The target is a Cro/Cl family transcriptional regulator, or possibly one domain of it, whose residues appear here without a prefix: MTDKELIKKLGGAKILGKYLGLKNPHQTVGNWGRRGIPARVRLDYPELFQTDSPPNLNVVQKKESQNGE

The starting binder is an antibody Fv, with heavy (H:) and light (L:) chains each numbered sequentially: VH: QVQLQQPGAELVKPGASVKLSCKASGYTFTLYPMNWVKQRPGQGLEWIGNIDPKDGATHYNEKFKNKATLTVDTSSSTAYMQLSSLTSDDSAVYYCANIMPKKNYWGQGTLVTVSA VL: DIVMTQAAPSVPVTPGESVSISCRSSKSLLDEYLGNALYWFLQRPGQSPQLLIYRASNRYSGVPDRFSGSGSGTAFTLRISRVEAEDVGVYYCLQSLQFPYTFGAGTKLELK

Predicted structure:
């Protein structure tokens, strides 16, 4: 799976950027699709980048919001 | 539910060694480094080091390099810290913790008391 | 090693007031990919530390919005608006830019 494909599977630049707390998600994540996801990002978010089953962050964030507690 | 379970207390004699345990549950143990943190009574936090459960790789604060040894047992999802040549300066609460932006859980800490 | 300095050892506060807690680093914590490698923790009396803010300005899951972080490079601030009694405890900054990770000495928030 390419880094571009992984970013799309995670929910695209906007959804991934919100998960990561990025200020300029389209520019930052777009660069990762071109040049690769940086090693520090992979290490800090192993739940996304060091798994055979990357989550769909749009669904995950929706569940966390609905569960509130 | 994520839990990092630590024994509450250990009473040990000067010069001895102790092996502190941290049993993880509720998450994929091998995915996240385990950190160890010291806190003397009434004082601040000191990072001792961490261990990557995937391959056993360690990073130590140089202050603790000859005091602490970090290991893991992936079959039991348990991290260990051995403290050697104990002195009264080693009397403290010792925490295990995940310290990551989306995974931040701490054990309740083990109070180690070094007493003759 | 990166030295983390919290100049105020304690800050008195009246419930309902807002306060700021400062943290400075001896080296820039700005990472070009993810921003500032700085955490804020609260340790309430008798409890383990809990994460409030990661990467200087992002609230950890479940943390009330009265907690906010700001700053960049070498100077960082945790702001607590409308302080509540449960906010009493010691606040620590932690840098994770490089090993060894290092904490500030802590700032105790006390009710007047």
């Amino acid at each position: 799976m390419t880094d571009k494909e992984l970013i799309k599977k995670l929910g695209g630049a906007k959804i991934l950027g919100k998960y990561l707390g990025l200020k300029n998600p389209h520019q930052t994540v777009g660069n990762w699709g071109r040049r690769g996801i940086p090693a520090r990002v992979r290490l800090d978010y192993p739940e996304l980048f060091q798994t055979d089953s990357p989550p769909n962050l749009n669904v995950v964030q929706k569940k966390e919001s609905q569960n509130g507690e | 539910q994520v839990q990092l379970q630590q024994p509450g207390a250990e009473l040990v004699k000067p010069g001895a060694s102790v092996k502190l345990s941290c049993k993880a549950s509720g998450y994929t143990f091998t995915l996240y480094p385990m950190n160890w943190v010291k806190q003397r009574p009434g004082q601040g936090l000191e990072w001792i080091g961490n261990i990557d459960p995937k391959d056993g790789a360690t990073h130590y604060n140089e202050k603790f390099k000859n005091k602490a040894t970090l290991t893991v047992d992936t079959s039991s999802s348990t991290a260990y810290m051995q403290l050697s040549s104990l002195t009264s300066d080693d009397s403290a609460v010792y925490y295990c913790a995940n310290i990551m932006p989306k995974k931040n859980y701490w054990g309740q800490g083990t109070l180690v008391t070094v007493s003759a | 090693d990166i030295v983390m300095t919290q100049a105020a050892p304690s800050v008195p506060v009246t419930p309902g007031e807002s306060v700021s807690i400062s943290c400075r680093s001896s080296k820039s914590l700005l990472d070009e990919y993810l921003g500032n490698a700085l955490y804020w923790f609260l340790q309430r009396p008798g409890q383990s530390p809990q994460l409030l803010i990661y990467r200087a300005s992002n609230r950890y899951s479940g943390v009330p919005d009265r907690f906010s972080g700001s700053g960049s490079g070498t100077a960082f601030t945790l702001r607590i608006s409308r302080v509540e009694a449960e906010d009493v405890g010691v606040y620590y900054c932690l840098q994770s830019l490089q090993f060894p990770y290092t904490f500030g000495a802590g700032t105790k928030l006390e009710l007047k």

Every structure and outcome here is a computed prediction, not a laboratory measurement.

## Mutant 1: H:Leu31

How does H:leucine 31 to phenylalanine rate as a change to binding?

Harmful, by prediction. In CDR-H1, H:Leu31 rests against Pro46 and Gln50. With phenylalanine the complex cannot be placed reliably, so there are no new contacts to compare. The larger, rigid ring may fit poorly here. The starting design remains the baseline.

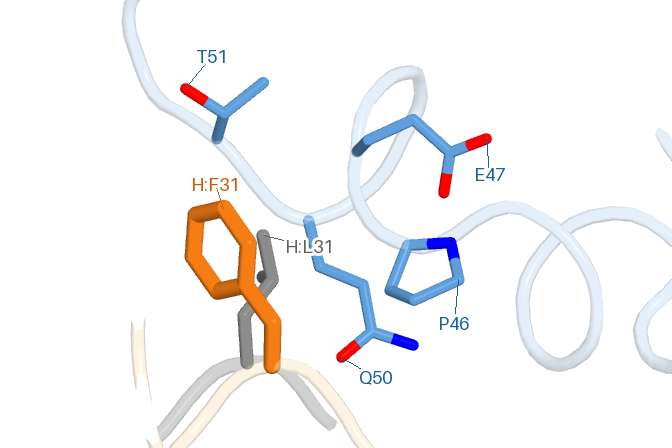
H:leucine 31 to phenylalanine near Pro46, Glu47, Gln50 and Thr51, with the old side chain gray, the new one orange and target residues blue. Dashes in these pictures mark polar contacts in a single prediction; the text goes by what most predictions agree on, which may be fewer bonds.

## Mutant 2: L:Ala37

Does L:alanine 37 to isoleucine weaken or strengthen the grip on the target?

It is predicted to strengthen it. Alanine at this CDR-L1 position makes no lasting contact, whereas isoleucine reaches Arg40. Arginine has a hydrocarbon stem below its charged tip, a plausible partner for a branched nonpolar group. Elsewhere, Glu47 gains a contact with H:Leu31 and a hydrogen bond with H:Tyr32. This mutant becomes the baseline.

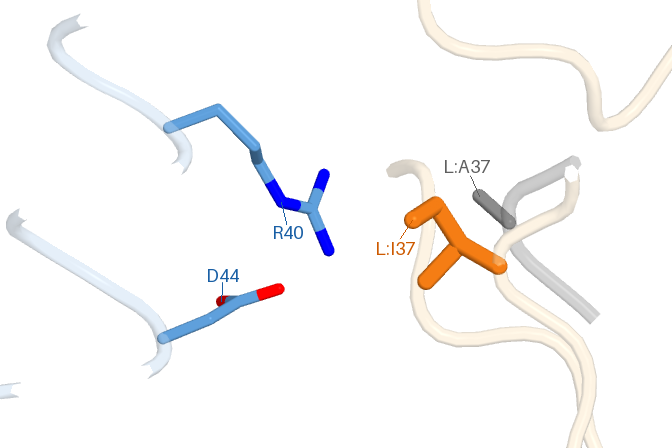
L:alanine 37 to isoleucine beside Arg40 and Asp44.

## Mutant 3: L:Arg55 and L:Ser61

Do L:arginine 55 to serine and L:serine 61 to proline leave affinity intact?

No, predicted affinity drops. In CDR-L2, L:Arg55 hydrogen-bonds to Tyr45 and the Leu20 backbone, and the much shorter serine keeps neither bond. L:Ser61 bonds to the Glu64 backbone, while proline only grazes that residue. H:Leu31 also loses Glu47, and L:Asp31 loses Arg40. Either replacement could be responsible, and neither is kept.

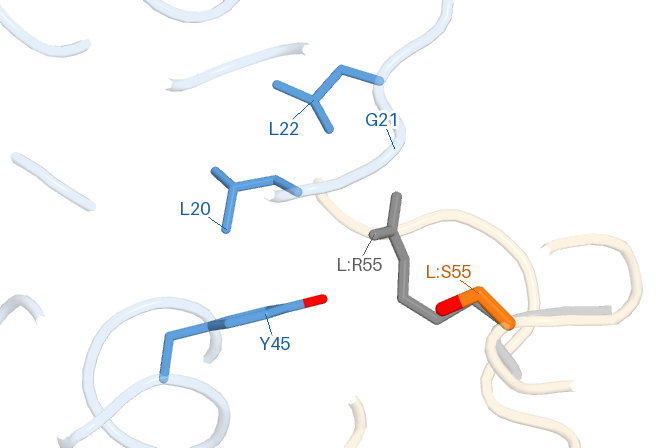
L:arginine 55 to serine near Leu20, Gly21, Leu22 and Tyr45.

## Mutant 4: H:Lys54 and H:Lys102

Should we worry that H:lysine 54 to glycine with H:lysine 102 to isoleucine might wreck binding?

Yes, binding is predicted to worsen sharply. H:Lys54 in CDR-H2 only brushes Gln50 in the baseline. H:Lys102 in CDR-H3 lies against Tyr19 and Tyr45 and hydrogen-bonds to the Tyr19 backbone, which an isoleucine side chain cannot do. That makes position 102 the likelier cause, but the mutant gives no dependable structure and the replacements are not separated. Both are dropped.

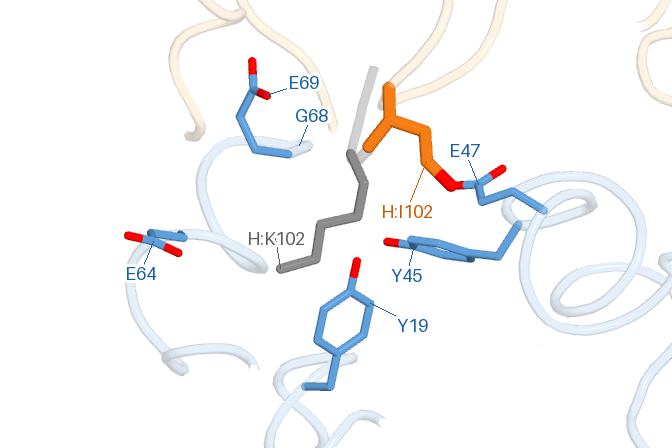
H:lysine 102 to isoleucine with Tyr19, Tyr45, Glu47 and Glu64.

## Mutant 5: L:Ser96

Is binding enhanced by L:serine 96 to threonine?

No, predicted binding is essentially unaltered. This CDR-L3 residue hydrogen-bonds to Arg40 through its own backbone, and threonine does the same. The extra methyl group seems to matter little, so the baseline keeps serine.

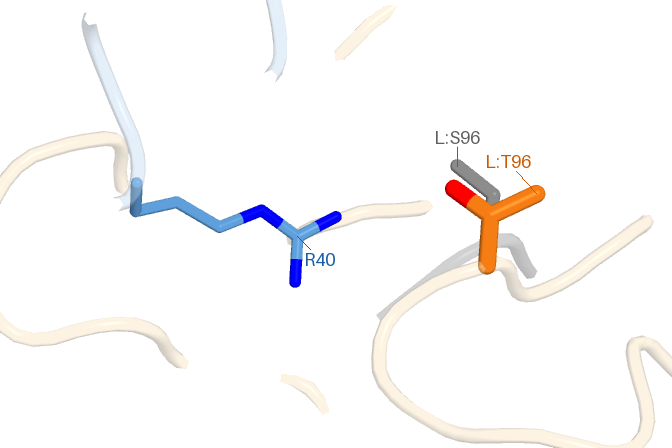
L:serine 96 to threonine beside Arg40.

## Mutant 6: H:Lys102

How does H:lysine 102 to histidine rate as a modification?

Most likely neutral, according to the prediction. Histidine stays against Tyr19 and Tyr45 but trades the hydrogen bond to the Tyr19 backbone for one to Glu47. L:Tyr33 also picks up Trp32. A polar ring can apparently stand in for lysine beside the two tyrosines. With no clear gain, lysine stays.

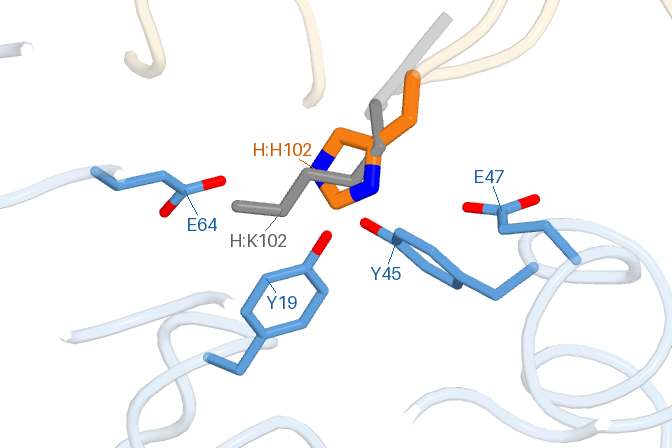
H:lysine 102 to histidine with Tyr19, Tyr45, Glu47 and Glu64.

## Mutant 7: H:Pro101

Does H:proline 101 to lysine loosen or tighten the binder's hold?

It loosens the predicted hold a great deal. H:Pro101 in CDR-H3 sits against Asp44 and Tyr45. Lysine touches and hydrogen-bonds to Tyr45 but loses Asp44, and the binder shifts. H:Lys102 no longer lies against either tyrosine, and L:Asp31 leaves Arg40.

New contacts, from H:Lys54 to the Gln50 backbone and from L:Tyr33 to Thr28 and Trp32, do not compensate. Proline restricts the backbone and probably holds this loop in a useful shape. It is retained.

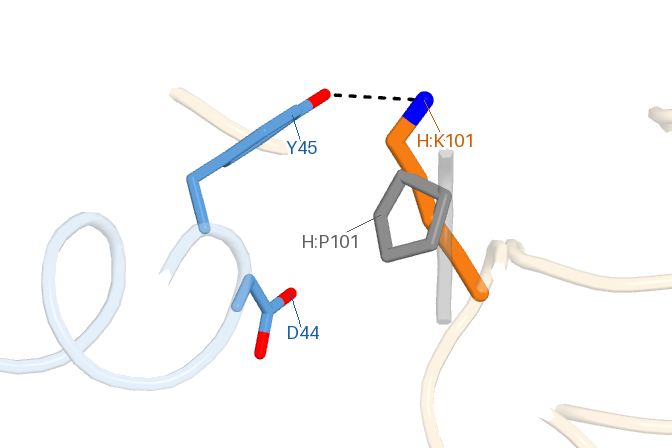
H:proline 101 to lysine beside Asp44 and Tyr45.

## Mutant 8: L:Tyr54 and L:Ser96

Is affinity preserved after L:tyrosine 54 to phenylalanine and L:serine 96 to arginine?

Yes, modelled affinity is about the same. Framework residue L:Tyr54 skims Tyr45, and phenylalanine skims both Tyr45 and Leu20. L:Arg96 keeps the backbone bond to Arg40 and adds a salt bridge with Asp44. The pair still brings no benefit, perhaps because stripping water from charged groups offsets their attraction. The baseline is unchanged.

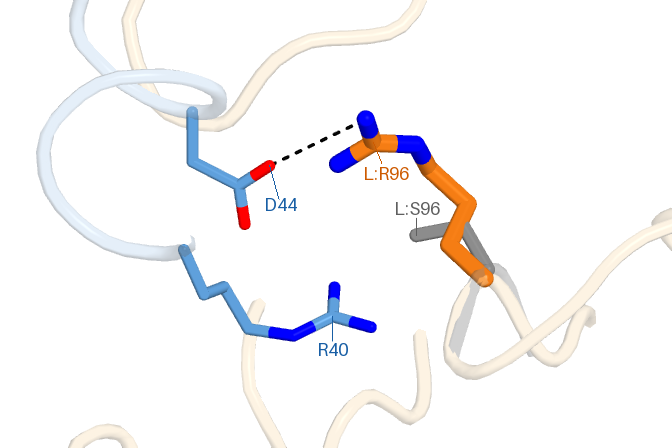
L:serine 96 to arginine with Arg40 and Asp44.

## Mutant 9: H:Pro101, L:Tyr33 and L:Leu34

Is there cause for concern in combining H:proline 101 to aspartate, L:tyrosine 33 to glutamate and L:leucine 34 to glutamate?

Yes, predicted binding is far worse. In the baseline's CDR-L1, L:Tyr33 covers Pro38, and L:Leu34 nestles among Arg40, Val41, Asp44 and Tyr45. H:Pro101 shares those last two partners.

No trustworthy arrangement emerges for the mutant. Acidic side chains plausibly spoil these snug contacts and, at H:101 and L:34, repel Asp44. No single replacement can be blamed, and all are discarded.

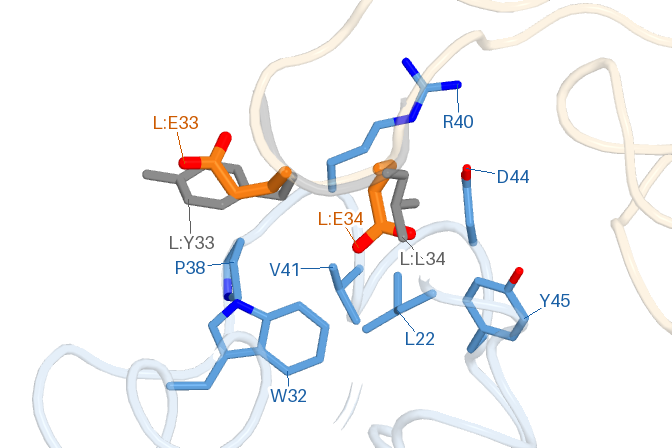
L:leucine 34 to glutamate and L:tyrosine 33 to glutamate, laid onto the earlier design's pose near Trp32, Pro38, Arg40, Val41, Asp44 and Tyr45.

## Mutant 10: H:Met100 and L:Asn58

Do H:methionine 100 to leucine and L:asparagine 58 to phenylalanine enhance binding?

Yes, predicted binding is greatly enhanced. Leucine in CDR-H3 keeps methionine's contacts with Asp44 and Pro46. In CDR-L2, asparagine hardly reaches Gly21, whereas phenylalanine settles against it. Glycine has no side chain, leaving backbone that a flat ring can cover.

H:Leu31 gains Thr51 and L:Tyr33 gains Trp32, although H:Tyr32 loses its bond to Glu47. The ring is an appealing explanation, but the credit belongs to the pair, and both enter the baseline.

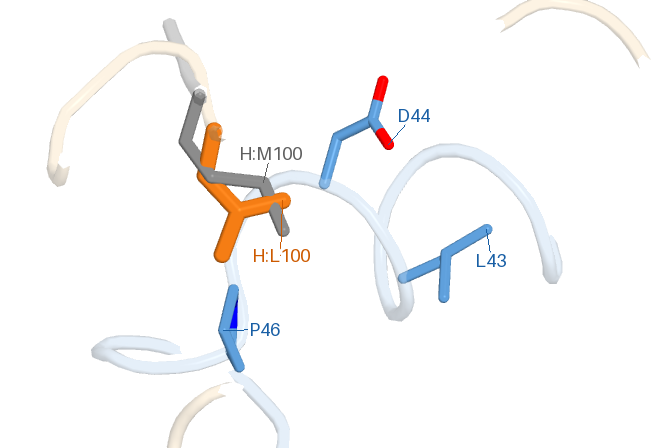
H:methionine 100 to leucine near Leu43, Asp44 and Pro46.

## Mutant 11: H:Pro101 and L:Arg55

How do H:proline 101 to lysine and L:arginine 55 to leucine rate together?

Very harmful, by prediction, and the binder's placement becomes uncertain. Both original residues engage Tyr45, and leucine cannot make arginine's hydrogen bonds to it or to the Leu20 backbone. The lysine replacement is already damaging alone in mutant 7, so this result says little about leucine itself. Neither carries forward.

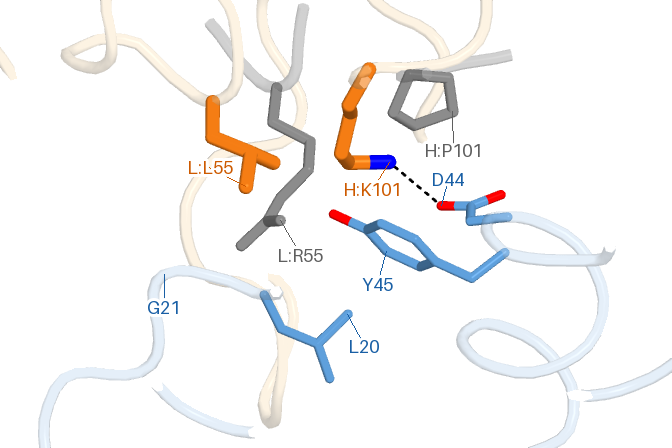
H:proline 101 to lysine and L:arginine 55 to leucine with Leu20, Gly21, Asp44 and Tyr45.

## Mutant 12: L:Arg55 and L:Ser96

Do L:arginine 55 to valine and L:serine 96 to glutamine weaken or strengthen the grip?

They weaken the computed grip considerably. Valine makes no lasting contact, so the bonds to Leu20 and Tyr45 disappear. Glutamine preserves the backbone bond to Arg40, and the L:Ile37 contact with Arg40, which comes and goes between designs, reappears. Since position 96 tolerates other side chains, losing L:Arg55 is the more probable cause. The baseline stands.

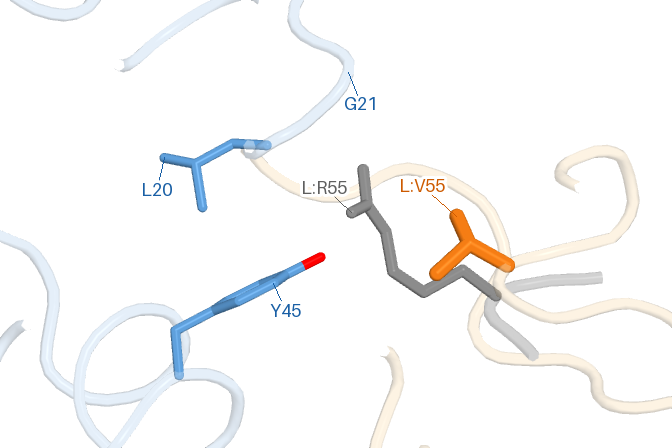
L:arginine 55 to valine near Leu20, Gly21 and Tyr45.

## Mutant 13: H:Leu100

Does H:leucine 100 to histidine leave affinity intact?

No, predicted affinity falls steeply. Leucine lies against Asp44 and Pro46. Histidine instead touches Tyr45 and hydrogen-bonds to Glu47 and the Asp44 backbone. Meanwhile, H:Leu31 loses Pro46, Gln50 and Thr51. The ring may find its new partners at the cost of pulling CDR-H1 away, so extra hydrogen bonds need not mean a better interface. Leucine stays.

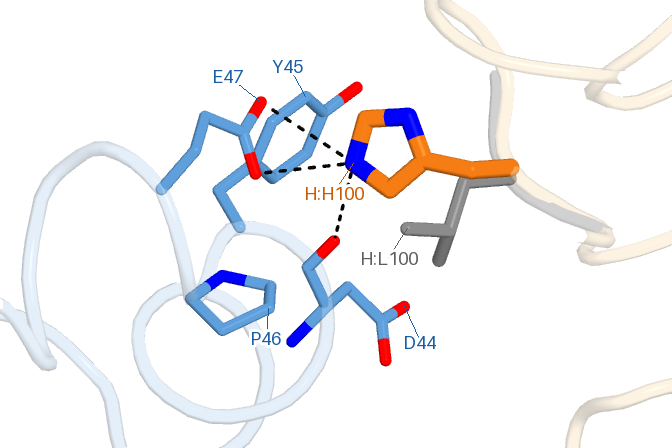
H:leucine 100 to histidine, with the old binder laid onto the new pose, beside Asp44, Tyr45, Pro46 and Glu47.

## Mutant 14: L:Ser96

Should we worry about L:serine 96 to threonine on the current baseline?

No, it seems to leave predicted binding alone. The backbone bond to Arg40 again persists, and H:Lys102 loses a contact with Glu47 at no evident cost. Serine is kept.

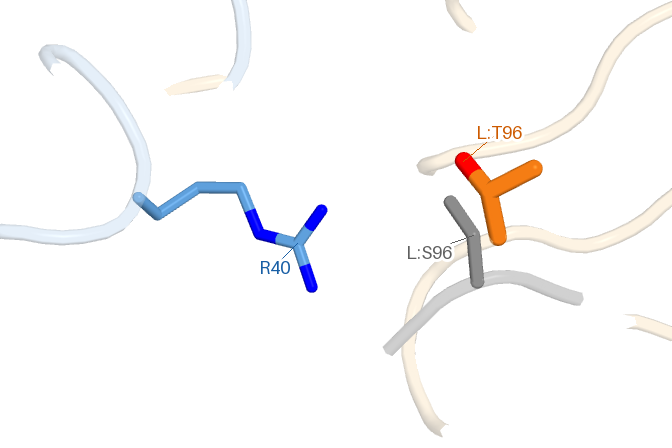
L:serine 96 to threonine next to Arg40.

## Mutant 15: H:Leu100, L:Asn36 and L:Leu97

Is binding enhanced by H:leucine 100 to lysine, L:asparagine 36 to serine and L:leucine 97 to arginine?

Yes, it is predicted to improve. H:Lys100 gives up Pro46 but stays against Asp44 and hydrogen-bonds to the Leu43 backbone. A flexible, positive side chain plausibly suits this acidic neighborhood. Neither residue at L:36 in CDR-L1 makes a lasting contact. L:Arg97 in CDR-L3 keeps leucine's backbone bond to Arg40, though it brings two positive charges close together.

Elsewhere, H:Tyr32 regains its bond to Glu47, and Arg40 gains a contact with L:Ile37 and another hydrogen bond with L:Ser96. H:Leu31 loses Pro46. The individual contributions are unknown, and all three replacements carry forward.

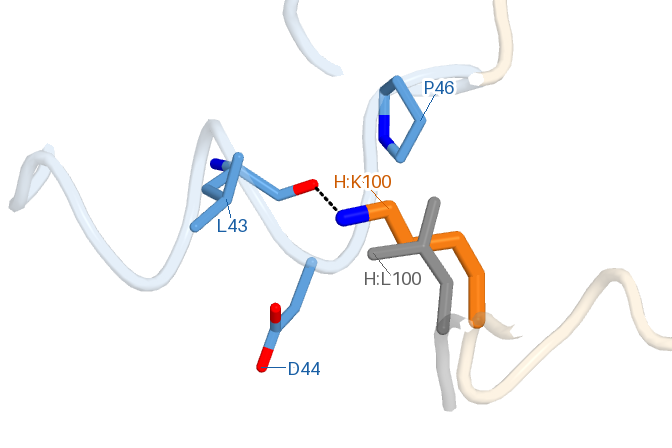
H:leucine 100 to lysine near Leu43, Asp44 and Pro46.

## What the target wants

The best design overall is mutant 15: VH: QVQLQQPGAELVKPGASVKLSCKASGYTFTLYPMNWVKQRPGQGLEWIGNIDPKDGATHYNEKFKNKATLTVDTSSSTAYMQLSSLTSDDSAVYYCANIKPKKNYWGQGTLVTVSA VL: DIVMTQAAPSVPVTPGESVSISCRSSKSLLDEYLGSILYWFLQRPGQSPQLLIYRASFRYSGVPDRFSGSGSGTAFTLRISRVEAEDVGVYYCLQSRQFPYTFGAGTKLELK

It carries H:Lys100, L:Ser36, L:Ile37, L:Phe58 and L:Arg97. Its interface is modelled with confidence, and it is predicted to bind far better than the starting design.

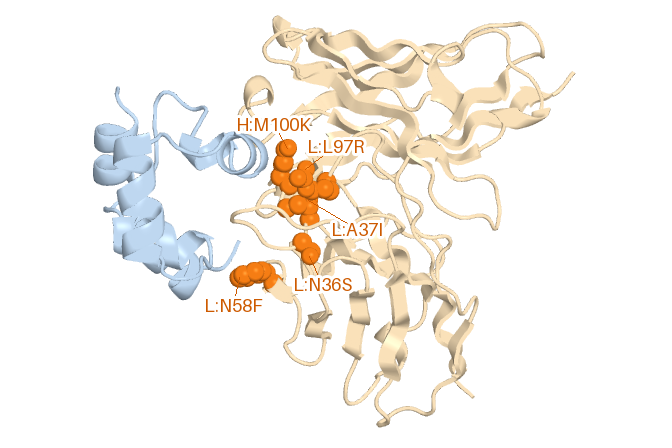
The whole final complex, with the target pale blue, the binder pale orange and side chains that differ from the start as orange spheres.

Around Asp44 and Tyr45, the predictions favor keeping H:Pro101, the nonpolar L:Leu34 and the long hydrogen-bond donor L:Arg55. H:102 can be lysine or histidine against Tyr19 and Tyr45. H:100 accommodates methionine, leucine or lysine, all non-aromatic side chains that stay against Asp44.

At Arg40, they favor isoleucine at L:37 and backbone hydrogen bonds from L:96 and L:97, with latitude in the side chain at L:96. Toward the edges, the best design places aromatic rings at L:58 over Gly21, L:33 by Trp32 and Pro38, and H:32 by Pro46 and Glu47, with H:Leu31 against Gln50 and Thr51.

The predictions argue against phenylalanine at H:31, histidine at H:100 and lysine at H:101. On evidence from combined replacements only, they also discourage removing L:Arg55, pairing H:Gly54 with H:Ile102, and putting acidic residues at H:101, L:33 and L:34. A new hydrogen bond or salt bridge appears to help little if the surrounding contacts are lost.